# Tuning an antibody Fv against a Saezia sanguinis glutaredoxin domain protein

The target is a glutaredoxin domain-containing protein from Saezia sanguinis, possibly just one domain of it. The site combines helical surface with loops and a strand.

Target sequence: MKLLGQTPPQQIRRFKNTWLYPSASKITITTNQMKKLIIIAVIAFCGYLAYQEYTEKPPVYTGAPYIHVYGRTNCSYTRQMMQYLQTQGTPFSFYSVDNASTADRLHTNMRAAGLNTRSYYLPVVDVSGQISIRPDPKTVSADYYR

Starting Fv: VH: QVQLQESGPGLVAPSQSLSITCTVSGFSLDDYSVNWVRQPPGKGLEWLGMISSVGITRYNSALKSRLSISKDNSKSQVFLKMNSLHTDDTARYYCARLDVSFNAYWGQGTTLTVSS VL: DIVLTQSPASLSASVGETVTITCRASGNIYGFLAWYQQKQGKSPQLLVYYASDLADGVPSRFSGSGSGTQYSLKINSLQPDDFGSYYCQHLFRTPLTFGGGTKLEIK

Predicted complex (target, then binder):
């Protein structure tokens, strides 16, 4: 039971021999019992944090479908991806990896997906949260409509 | 060997509907999208819409309420329907394949006149 | 929707001259631009794709250039056969809009 001061301090009025502070005469917790309780609480709290981190899975994207194509316009595979999506009428957005903030955001997402960010082929394509390196354009378009 | 050929009614009254057929040869509609384009007399080219290899359709934003594109892959045919015709819909109507390596194959076009 | 602004709308030039037609996009089209030539009463014919690549059989006096939102078609040493209309079209995303056209008349 925490007696920490989320309650306002009470004004103490002495009235005969009455003390307003709690009597500890029936509380017999030893210093070793206190240390054991603290250790157990720390272990339980650390276990709770580890359990929470372990059970945190990447969110499944549930919004409107999207395709984000990351690459360079002088890359033939990037152009082939965009041309295929256009010929199928499949909507997409293009982002240049030469933009530093775009590259940083892409690499963060790639690491979260377990992909190598030090060396990788272009284009990198994100289909509604699923990131692939140089995927088959037919698969990208099909996954958009799933 | 790739060929597209349009066929349509030629003359239609206002408020009626248009149906134009594009018959293709030399390629499969399972593999390629087909686009529709029109050109009023003495005016420029206007993209109307497309149907993809998997049957997804896209339309000109200004006309989409009146347009419908469909296909029959087994007959190698693509269909353009347009409702509520106006005299402003008088034009030459083309189907075209605009595809890989940006090769462009156009039909000869079919003229539609909308007149009483 | 991406709008293509093509200029000039019409152009008169003599055989042997060099002319340039421009196409400006309202948004980045990443080089997905085609140029067409259309002769009176005929279907459009592809001249240039991907902004700068010549279609098969197109004479080398035609050239395309540009990137981003600004593109050009250049015709060197005009020939009588070059008379007609010219259109740009973007192929980046639907709707696949056309420019307004340029009518080229040979003096």
């Amino acid at each position: 039971m925490k007696l920490l001061g989320q309650t306002p301090p009470q004004q103490i009025r002495r009235f005969k021999n009455t003390w307003l502070y709690p009597s500890a005469s029936k509380i017999t917790i030893t210093t070793n019992q206190m240390k054991k309780l603290i250790i157990i609480a720390v272990i339980a709290f650390c276990g709770y944090l580890a359990y929470q981190e372990y059970t945190e899975k990447p969110p499944v994207y549930t919004g409107a479908p999207y395709i984000h194509v990351y690459g360079r316009t002088n890359c033939s595979y990037t152009r082939q991806m965009m041309q295929y999506l256009q010929t199928q009428g499949t909507p997409f957005s293009f982002y240049s990896v030469d933009n530093a903030s775009t590259a940083d955001r892409l690499h963060t997402n790639m690491r979260a997906a377990g992909l190598n960010t030090r060396s990788y082929y272009l284009p990198v394509v994100d289909v509604s949260g699923q990131i692939s390196i140089r995927p088959d354009p037919k698969t990208v378009s099909a996954d958009y409509y799933r | 060997q790739v060929q597209l050929q349009e066929s349509g009614p030629g003359l239609v009254a206002p408020s009626q509907s248009l149906s134009i057929t594009c018959t293709v040869s030399g390629f499969s509609l399972d593999d390629y999208s087909v686009n529709w384009v029109r050109q009023p007399p003495g005016k420029g080219l206007e993209w109307l819409g497309m149907i993809s290899s998997v049957g997804i359709t896209r339309y000109n934003s200004a006309l989409k309420s009146r347009l419908s594109i469909s296909k029959d892959n087994s007959k190698s045919q693509v269909f353009l329907k347009m409702n509520s015709l106006h005299t402003d819909d008088t034009a030459r109507y083309y189907c075209a394949r605009l595809d890989v390596s940006f090769n462009a194959y156009w039909g000869q076009g079919t003229t539609l006149t909308v007149s009483s | 929707d991406i709008v293509l602004t093509q200029s000039p709308a019409s152009l008169s030039a003599s055989v042997g001259e060099t002319v340039t037609i421009t196409c400006r996009a309202s948004g980045n089209i990443y080089g997905f631009l085609a140029w067409y030539q259309q002769k009176q009463g005929k279907s459009p014919q592809l001249l240039v794709y991907y902004a700068s690549d010549l279609a098969d059989g197109v004479p080398s006096r035609f050239s395309g250039s540009g990137s981003g939102t600004q593109y050009s078609l250049k015709i060197n040493s005009l020939q009588p056969d070059d008379f007609g209309s010219y259109y740009c079209q973007h192929l980046f995303r639907t709707p696949l809009t056309f420019g307004g056209g340029t009518k080229l008349e040979i003096k």

On the target, the site follows the helix from R79 to Q88, continues through the G89–F92 loop to F94, and takes in T73, K138 and Y145. Numbering is sequential along each chain, with no antibody scheme applied. All structures and binding effects here are computed, and none is measured.

## Step 1: heavy-chain S33L and V54R

Placed in the starting design, our first baseline, heavy-chain S33L and V54R shift predicted binding sharply for the worse. In the baseline, S33 hydrogen-bonds to the backbone of target T87, while V54 only grazes target Q88. The variant has no reliable placement. Leucine cannot make serine's side-chain bond, a plausible cause, but arginine may contribute.

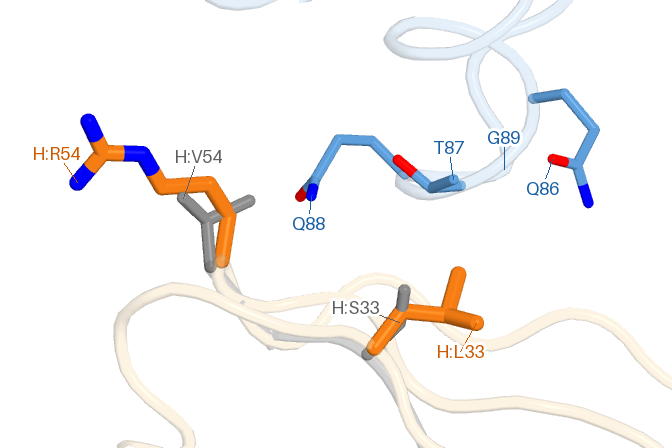
Heavy-chain S33L and V54R overlaid on the earlier pose near target Q86–G89, with old side chains gray, new ones orange and target residues blue. In every panel, a dashed line is a polar contact in that particular model; only those that persist from model to model count as bonds in the text.

## Step 2: heavy-chain L29D and S101R

Relative to the baseline, heavy-chain L29D and S101R make a better predicted binder. Position 29 has no steady target contact either way, and position 101 still just brushes target Q83. Elsewhere, heavy-chain D31 gains a salt bridge to target K138, so the benefit may be indirect. Both swaps enter the baseline.

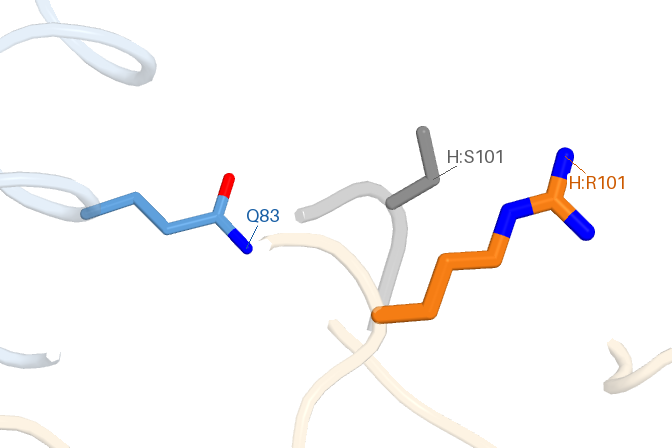
Heavy-chain S101R beside target Q83.

## Step 3: heavy-chain V100F and light-chain F32W

The variant with heavy-chain V100F and light-chain F32W is expected to bind far less strongly. In the baseline, the V100 backbone hydrogen-bonds to target Q83, and F32 rests against target M82, Q83 and Q86. No convincing complex emerges afterward. The larger side chains may crowd the helix, and neither is kept.

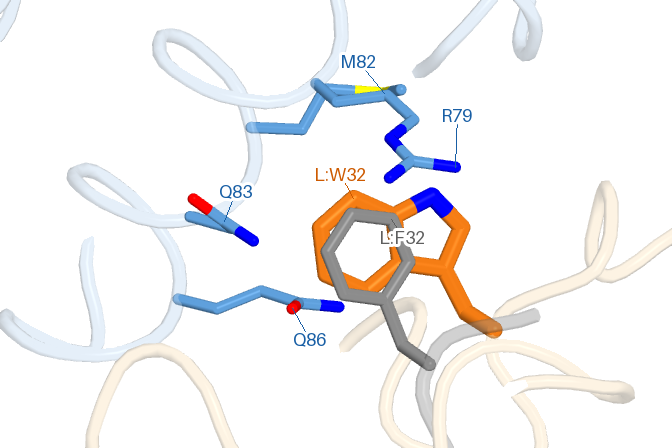
Light-chain F32W with target R79, M82, Q83 and Q86.

## Step 4: heavy-chain S33H and R58S

Heavy-chain S33H and R58S seem to hurt modelled binding badly. The swaps remove the hydroxyl that bonds to target T87 and the arginine that lies against target G89, hydrogen-bonding to its backbone and to target Y145. Serine is probably too short to replace that reach, though the variant's placement is uncertain and either swap could be responsible. The baseline stays.

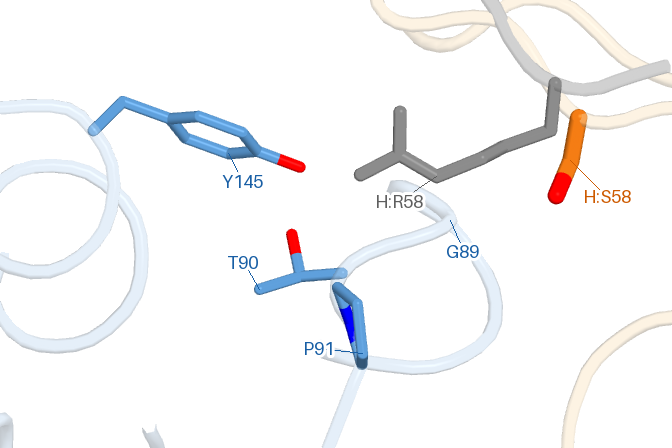
Heavy-chain R58S with target G89, T90, P91 and Y145.

## Step 5: heavy-chain S52L

With heavy-chain S52L, the Fv is predicted to bind much less strongly. S52, in CDR-H2, sits against target Q88, and leucine leaves no dependable binding arrangement. This lone swap suggests that the spot needs something small, polar or both. Serine stays.

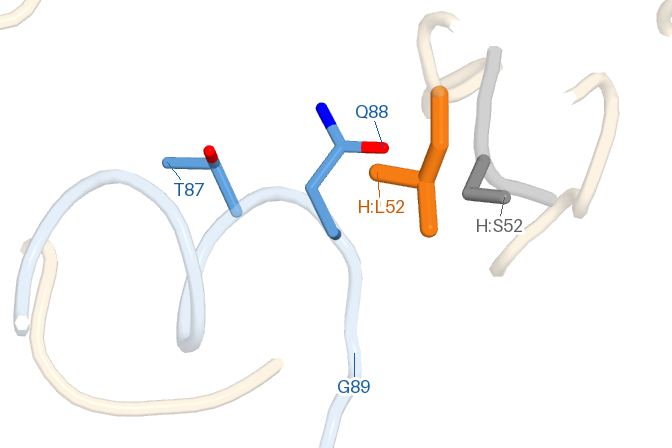
Heavy-chain S52L near target T87, Q88 and G89.

## Step 6: heavy-chain S52Y

The Fv with heavy-chain S52Y is a far weaker predicted hit than the baseline. Serine's fit against target Q88 gives way to an unresolved interface. Tyrosine also carries a hydroxyl, so bulk looks like the problem it shares with leucine. The swap is dropped.

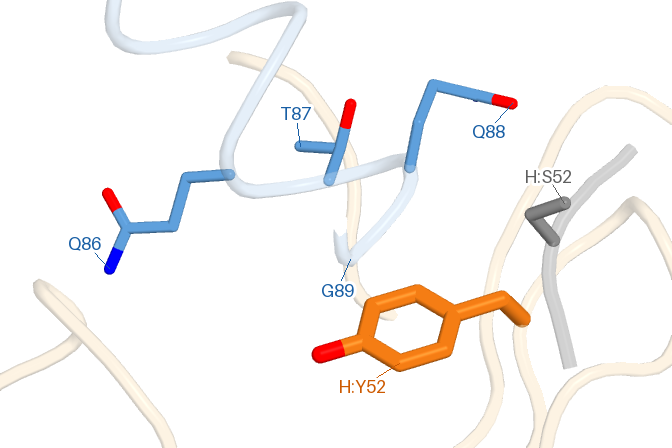
Heavy-chain S52Y near target Q86–G89.

## Step 7: heavy-chain V100I and light-chain F32L

Added to the baseline, heavy-chain V100I and light-chain F32L shift computed binding unfavorably. I100 leans on target Q83 but lacks valine's backbone hydrogen bond. L32 keeps target M82 while losing Q83 and Q86, which suggests that a flat ring covers this helix better than a branched chain. Either loss could matter, and the baseline holds.

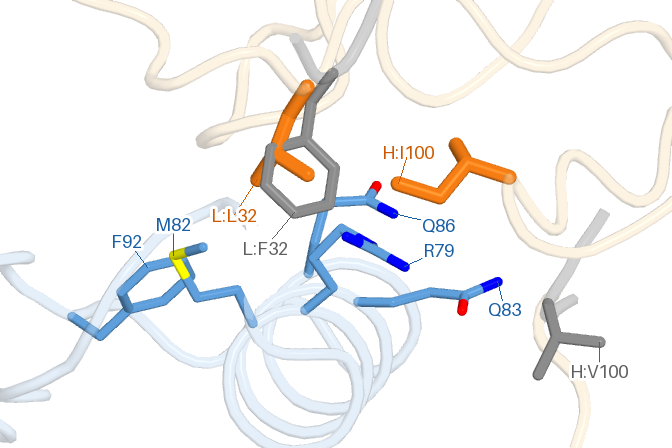
Light-chain F32L and heavy-chain V100I with target R79, M82, Q83 and Q86.

## Step 8: heavy-chain F102H and light-chain F92N

Compared with the baseline, heavy-chain F102H and light-chain F92N make a much poorer predicted binder. Beforehand, F102 skims target Q83 and Q86, and light-chain F92 packs against the target's own F92. The variant cannot be placed with confidence. Losing that hydrophobic pairing to a polar asparagine is a reasonable explanation, although histidine is not ruled out. Neither swap is kept.

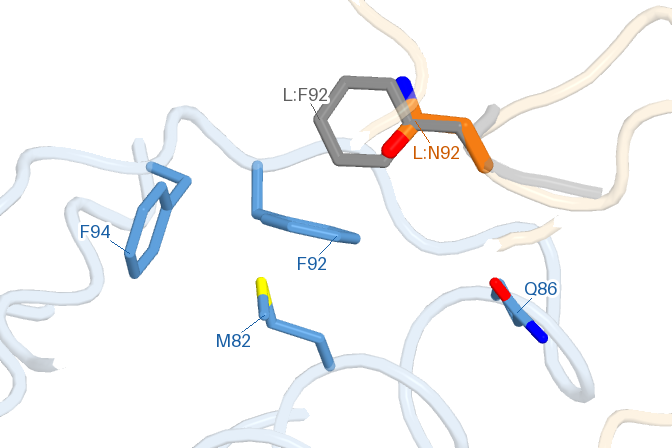
Light-chain F92N overlaid on the earlier pose with target M82, Q86, F92 and F94.

## Step 9: heavy-chain V54A and light-chain F32Y

The variant with heavy-chain V54A and light-chain F32Y is expected to bind much less strongly, and it settles into no clear orientation. V54 has only marginal contact with target Q88, whereas F32 covers target M82, Q83 and Q86. Tyrosine's extra hydroxyl may fit poorly there, but this pair does not isolate it. The baseline is unchanged.

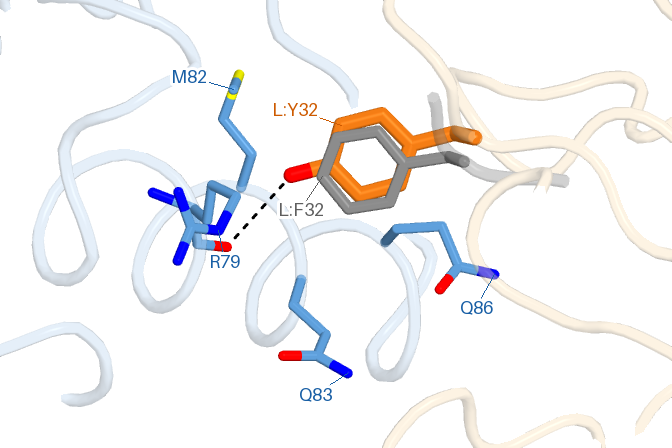
Light-chain F32Y with target R79, M82, Q83 and Q86.

## Step 10: heavy-chain V54E and V100S

Heavy-chain V54E and V100S seem to help predicted binding. E54 grazes target Q88 as valine does. S100 lightly touches target Q83 and T87, without the earlier backbone bond to Q83, while the light-chain F92 backbone gains a hydrogen bond to target Q86. A smaller residue in CDR-H3 may let neighboring loops settle, though the credit cannot be divided. Both swaps carry forward.

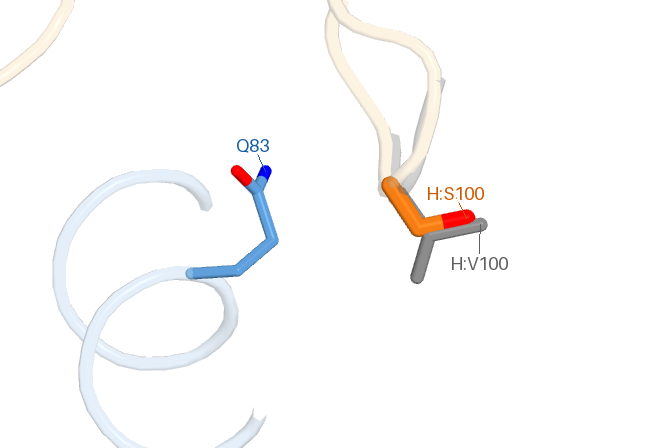
Heavy-chain V100S beside target Q83.

## Step 11: heavy-chain S33Q and I56W

Given heavy-chain S33Q and I56W, the Fv is predicted to bind far less strongly. In the baseline, S33 bonds to the target T87 backbone and I56 rests on target Y145. The variant yields no trustworthy pose, perhaps because one or both replacements outgrow the available space. Both are discarded.

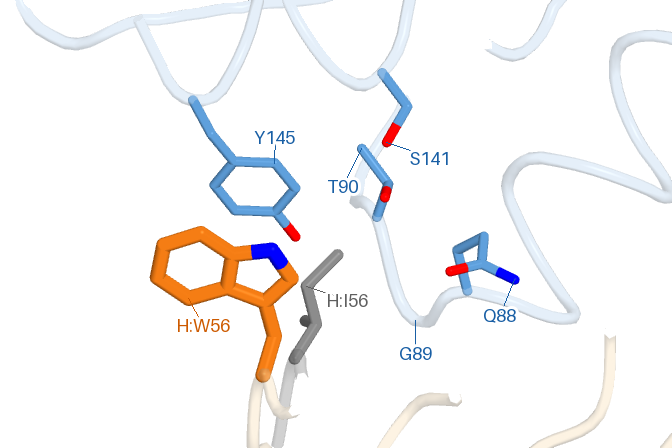
Heavy-chain I56W with target Q88, G89, S141 and Y145.

## Step 12: heavy-chain S52Y

The Fv with heavy-chain S52Y is a much weaker predicted hit than the updated baseline. S52 now hydrogen-bonds to target Q88 as well as packing against it, and tyrosine again leaves the complex ill-defined. The intervening swaps apparently open no room for a ring, so serine remains.

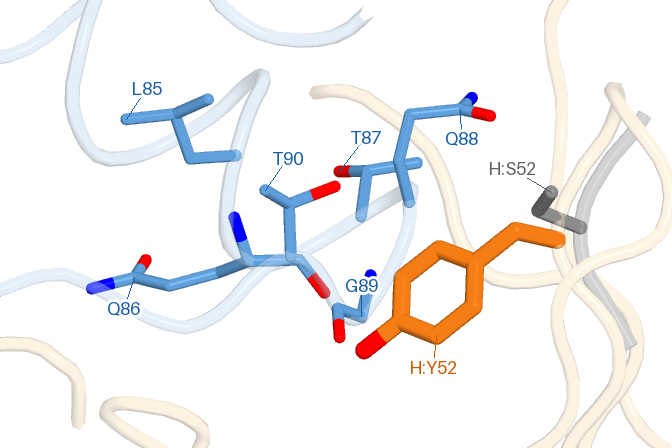
Heavy-chain S52Y overlaid on the earlier pose near target L85–T90.

## Step 13: heavy-chain D31E and R58T

Introduced into the baseline, heavy-chain D31E and R58T shift modelled binding steeply downward. E31 preserves the salt bridge to target K138 but loses aspartate's packing on target Y84. T58 scarcely reaches target G89, and the hydrogen bonds to that residue and to target Y145 disappear. As in step 4, arginine's reach seems valuable, though neither step tests it alone. The baseline stands.

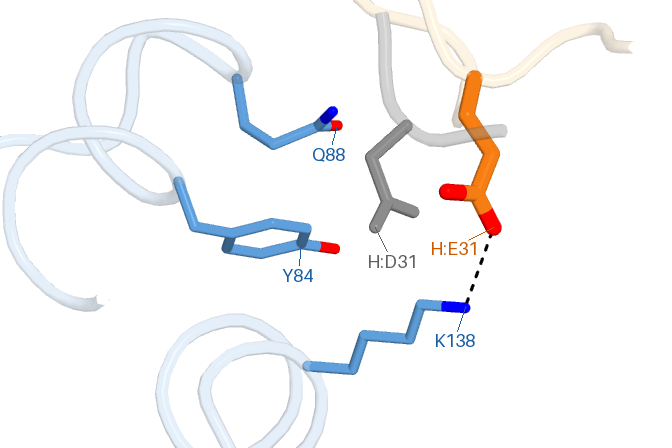
Heavy-chain D31E with target Y84, Q88 and K138.

## Step 14: light-chain G31K

Relative to the baseline, light-chain G31K gives a better predicted binder. Neither glycine nor lysine makes a lasting target contact from this CDR-L1 position, so the contacts do not explain the gain. The swap joins the baseline.

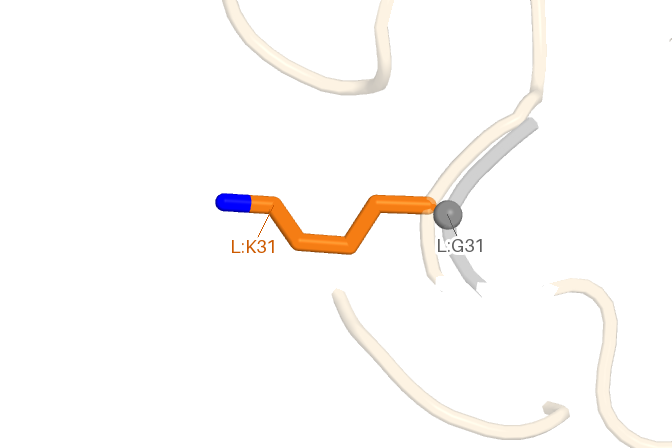
Light-chain G31K, with no target residue close enough to draw.

## Step 15: heavy-chain F102G and light-chain F92L

The variant with heavy-chain F102G and light-chain F92L is expected to bind about as strongly as the baseline. Position 102 still skims target Q83. L92 keeps the packing on target F92 but loses the backbone bond to target Q86.

In the heavy chain, E54 and I56 gain contact with target Q88 as M50 loses it, and S33 and S100 lose hydrogen bonds to target T87 and Q83, the latter having returned in the baseline. These changes may offset one another. Set beside step 8, the result suggests that a hydrophobic side chain suffices at light-chain 92. Neither swap is adopted.

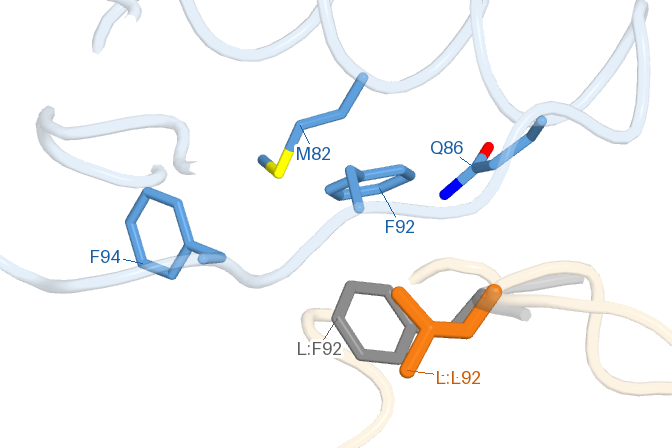
Light-chain F92L with target M82, Q86, F92 and F94.

## The resulting design

The best design carries heavy-chain L29D, V54E, V100S and S101R with light-chain G31K. Its predicted binding is far better than that of the starting Fv.

Final Fv: VH: QVQLQESGPGLVAPSQSLSITCTVSGFSDDDYSVNWVRQPPGKGLEWLGMISSEGITRYNSALKSRLSISKDNSKSQVFLKMNSLHTDDTARYYCARLDSRFNAYWGQGTTLTVSS VL: DIVLTQSPASLSASVGETVTITCRASGNIYKFLAWYQQKQGKSPQLLVYYASDLADGVPSRFSGSGSGTQYSLKINSLQPDDFGSYYCQHLFRTPLTFGGGTKLEIK

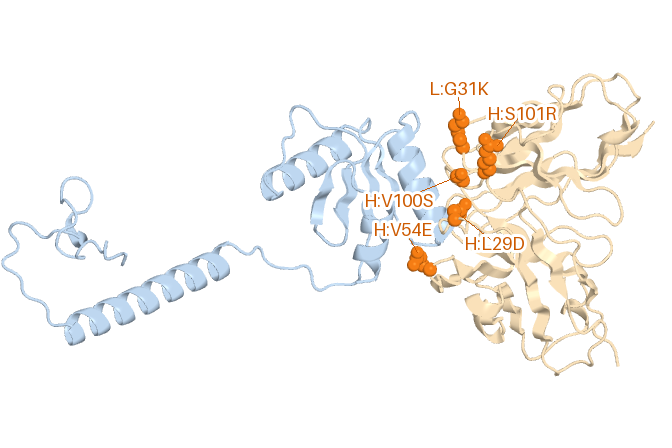
The final complex, with the target pale blue, the binder pale orange and side chains that differ from the start as orange spheres.

## What this target wants

Around target T87–G89, the predictions favor small polar residues at heavy-chain 33 and 52, alongside M50 for packing. Heavy-chain R58 supplies long-reaching hydrogen bonds to target G89 and Y145, and heavy-chain I56 offers Y145 an aliphatic surface. Along the helix, they favor phenylalanine at light-chain 32 and serine at heavy-chain 100, whose backbone bonds to target Q83. Target F92 takes a hydrophobic partner at light-chain 92, while aromatic light-chain Y30 covers target T73 and F94.

Acidic residues meet the site's positive charges. In the final model, heavy-chain D30 holds the salt bridge to target K138, neighboring D31 rests on target Y84, and light-chain D53 pairs with target R79.

The clearest thing to avoid is bulk at heavy-chain 52. On the weaker evidence of paired swaps, the predictions also disfavor enlarging heavy-chain 33, 56 or 100, shortening heavy-chain R58, replacing light-chain F32, or making light-chain 92 polar. They favor keeping the closely fitted side chains and varying those with little or no target contact.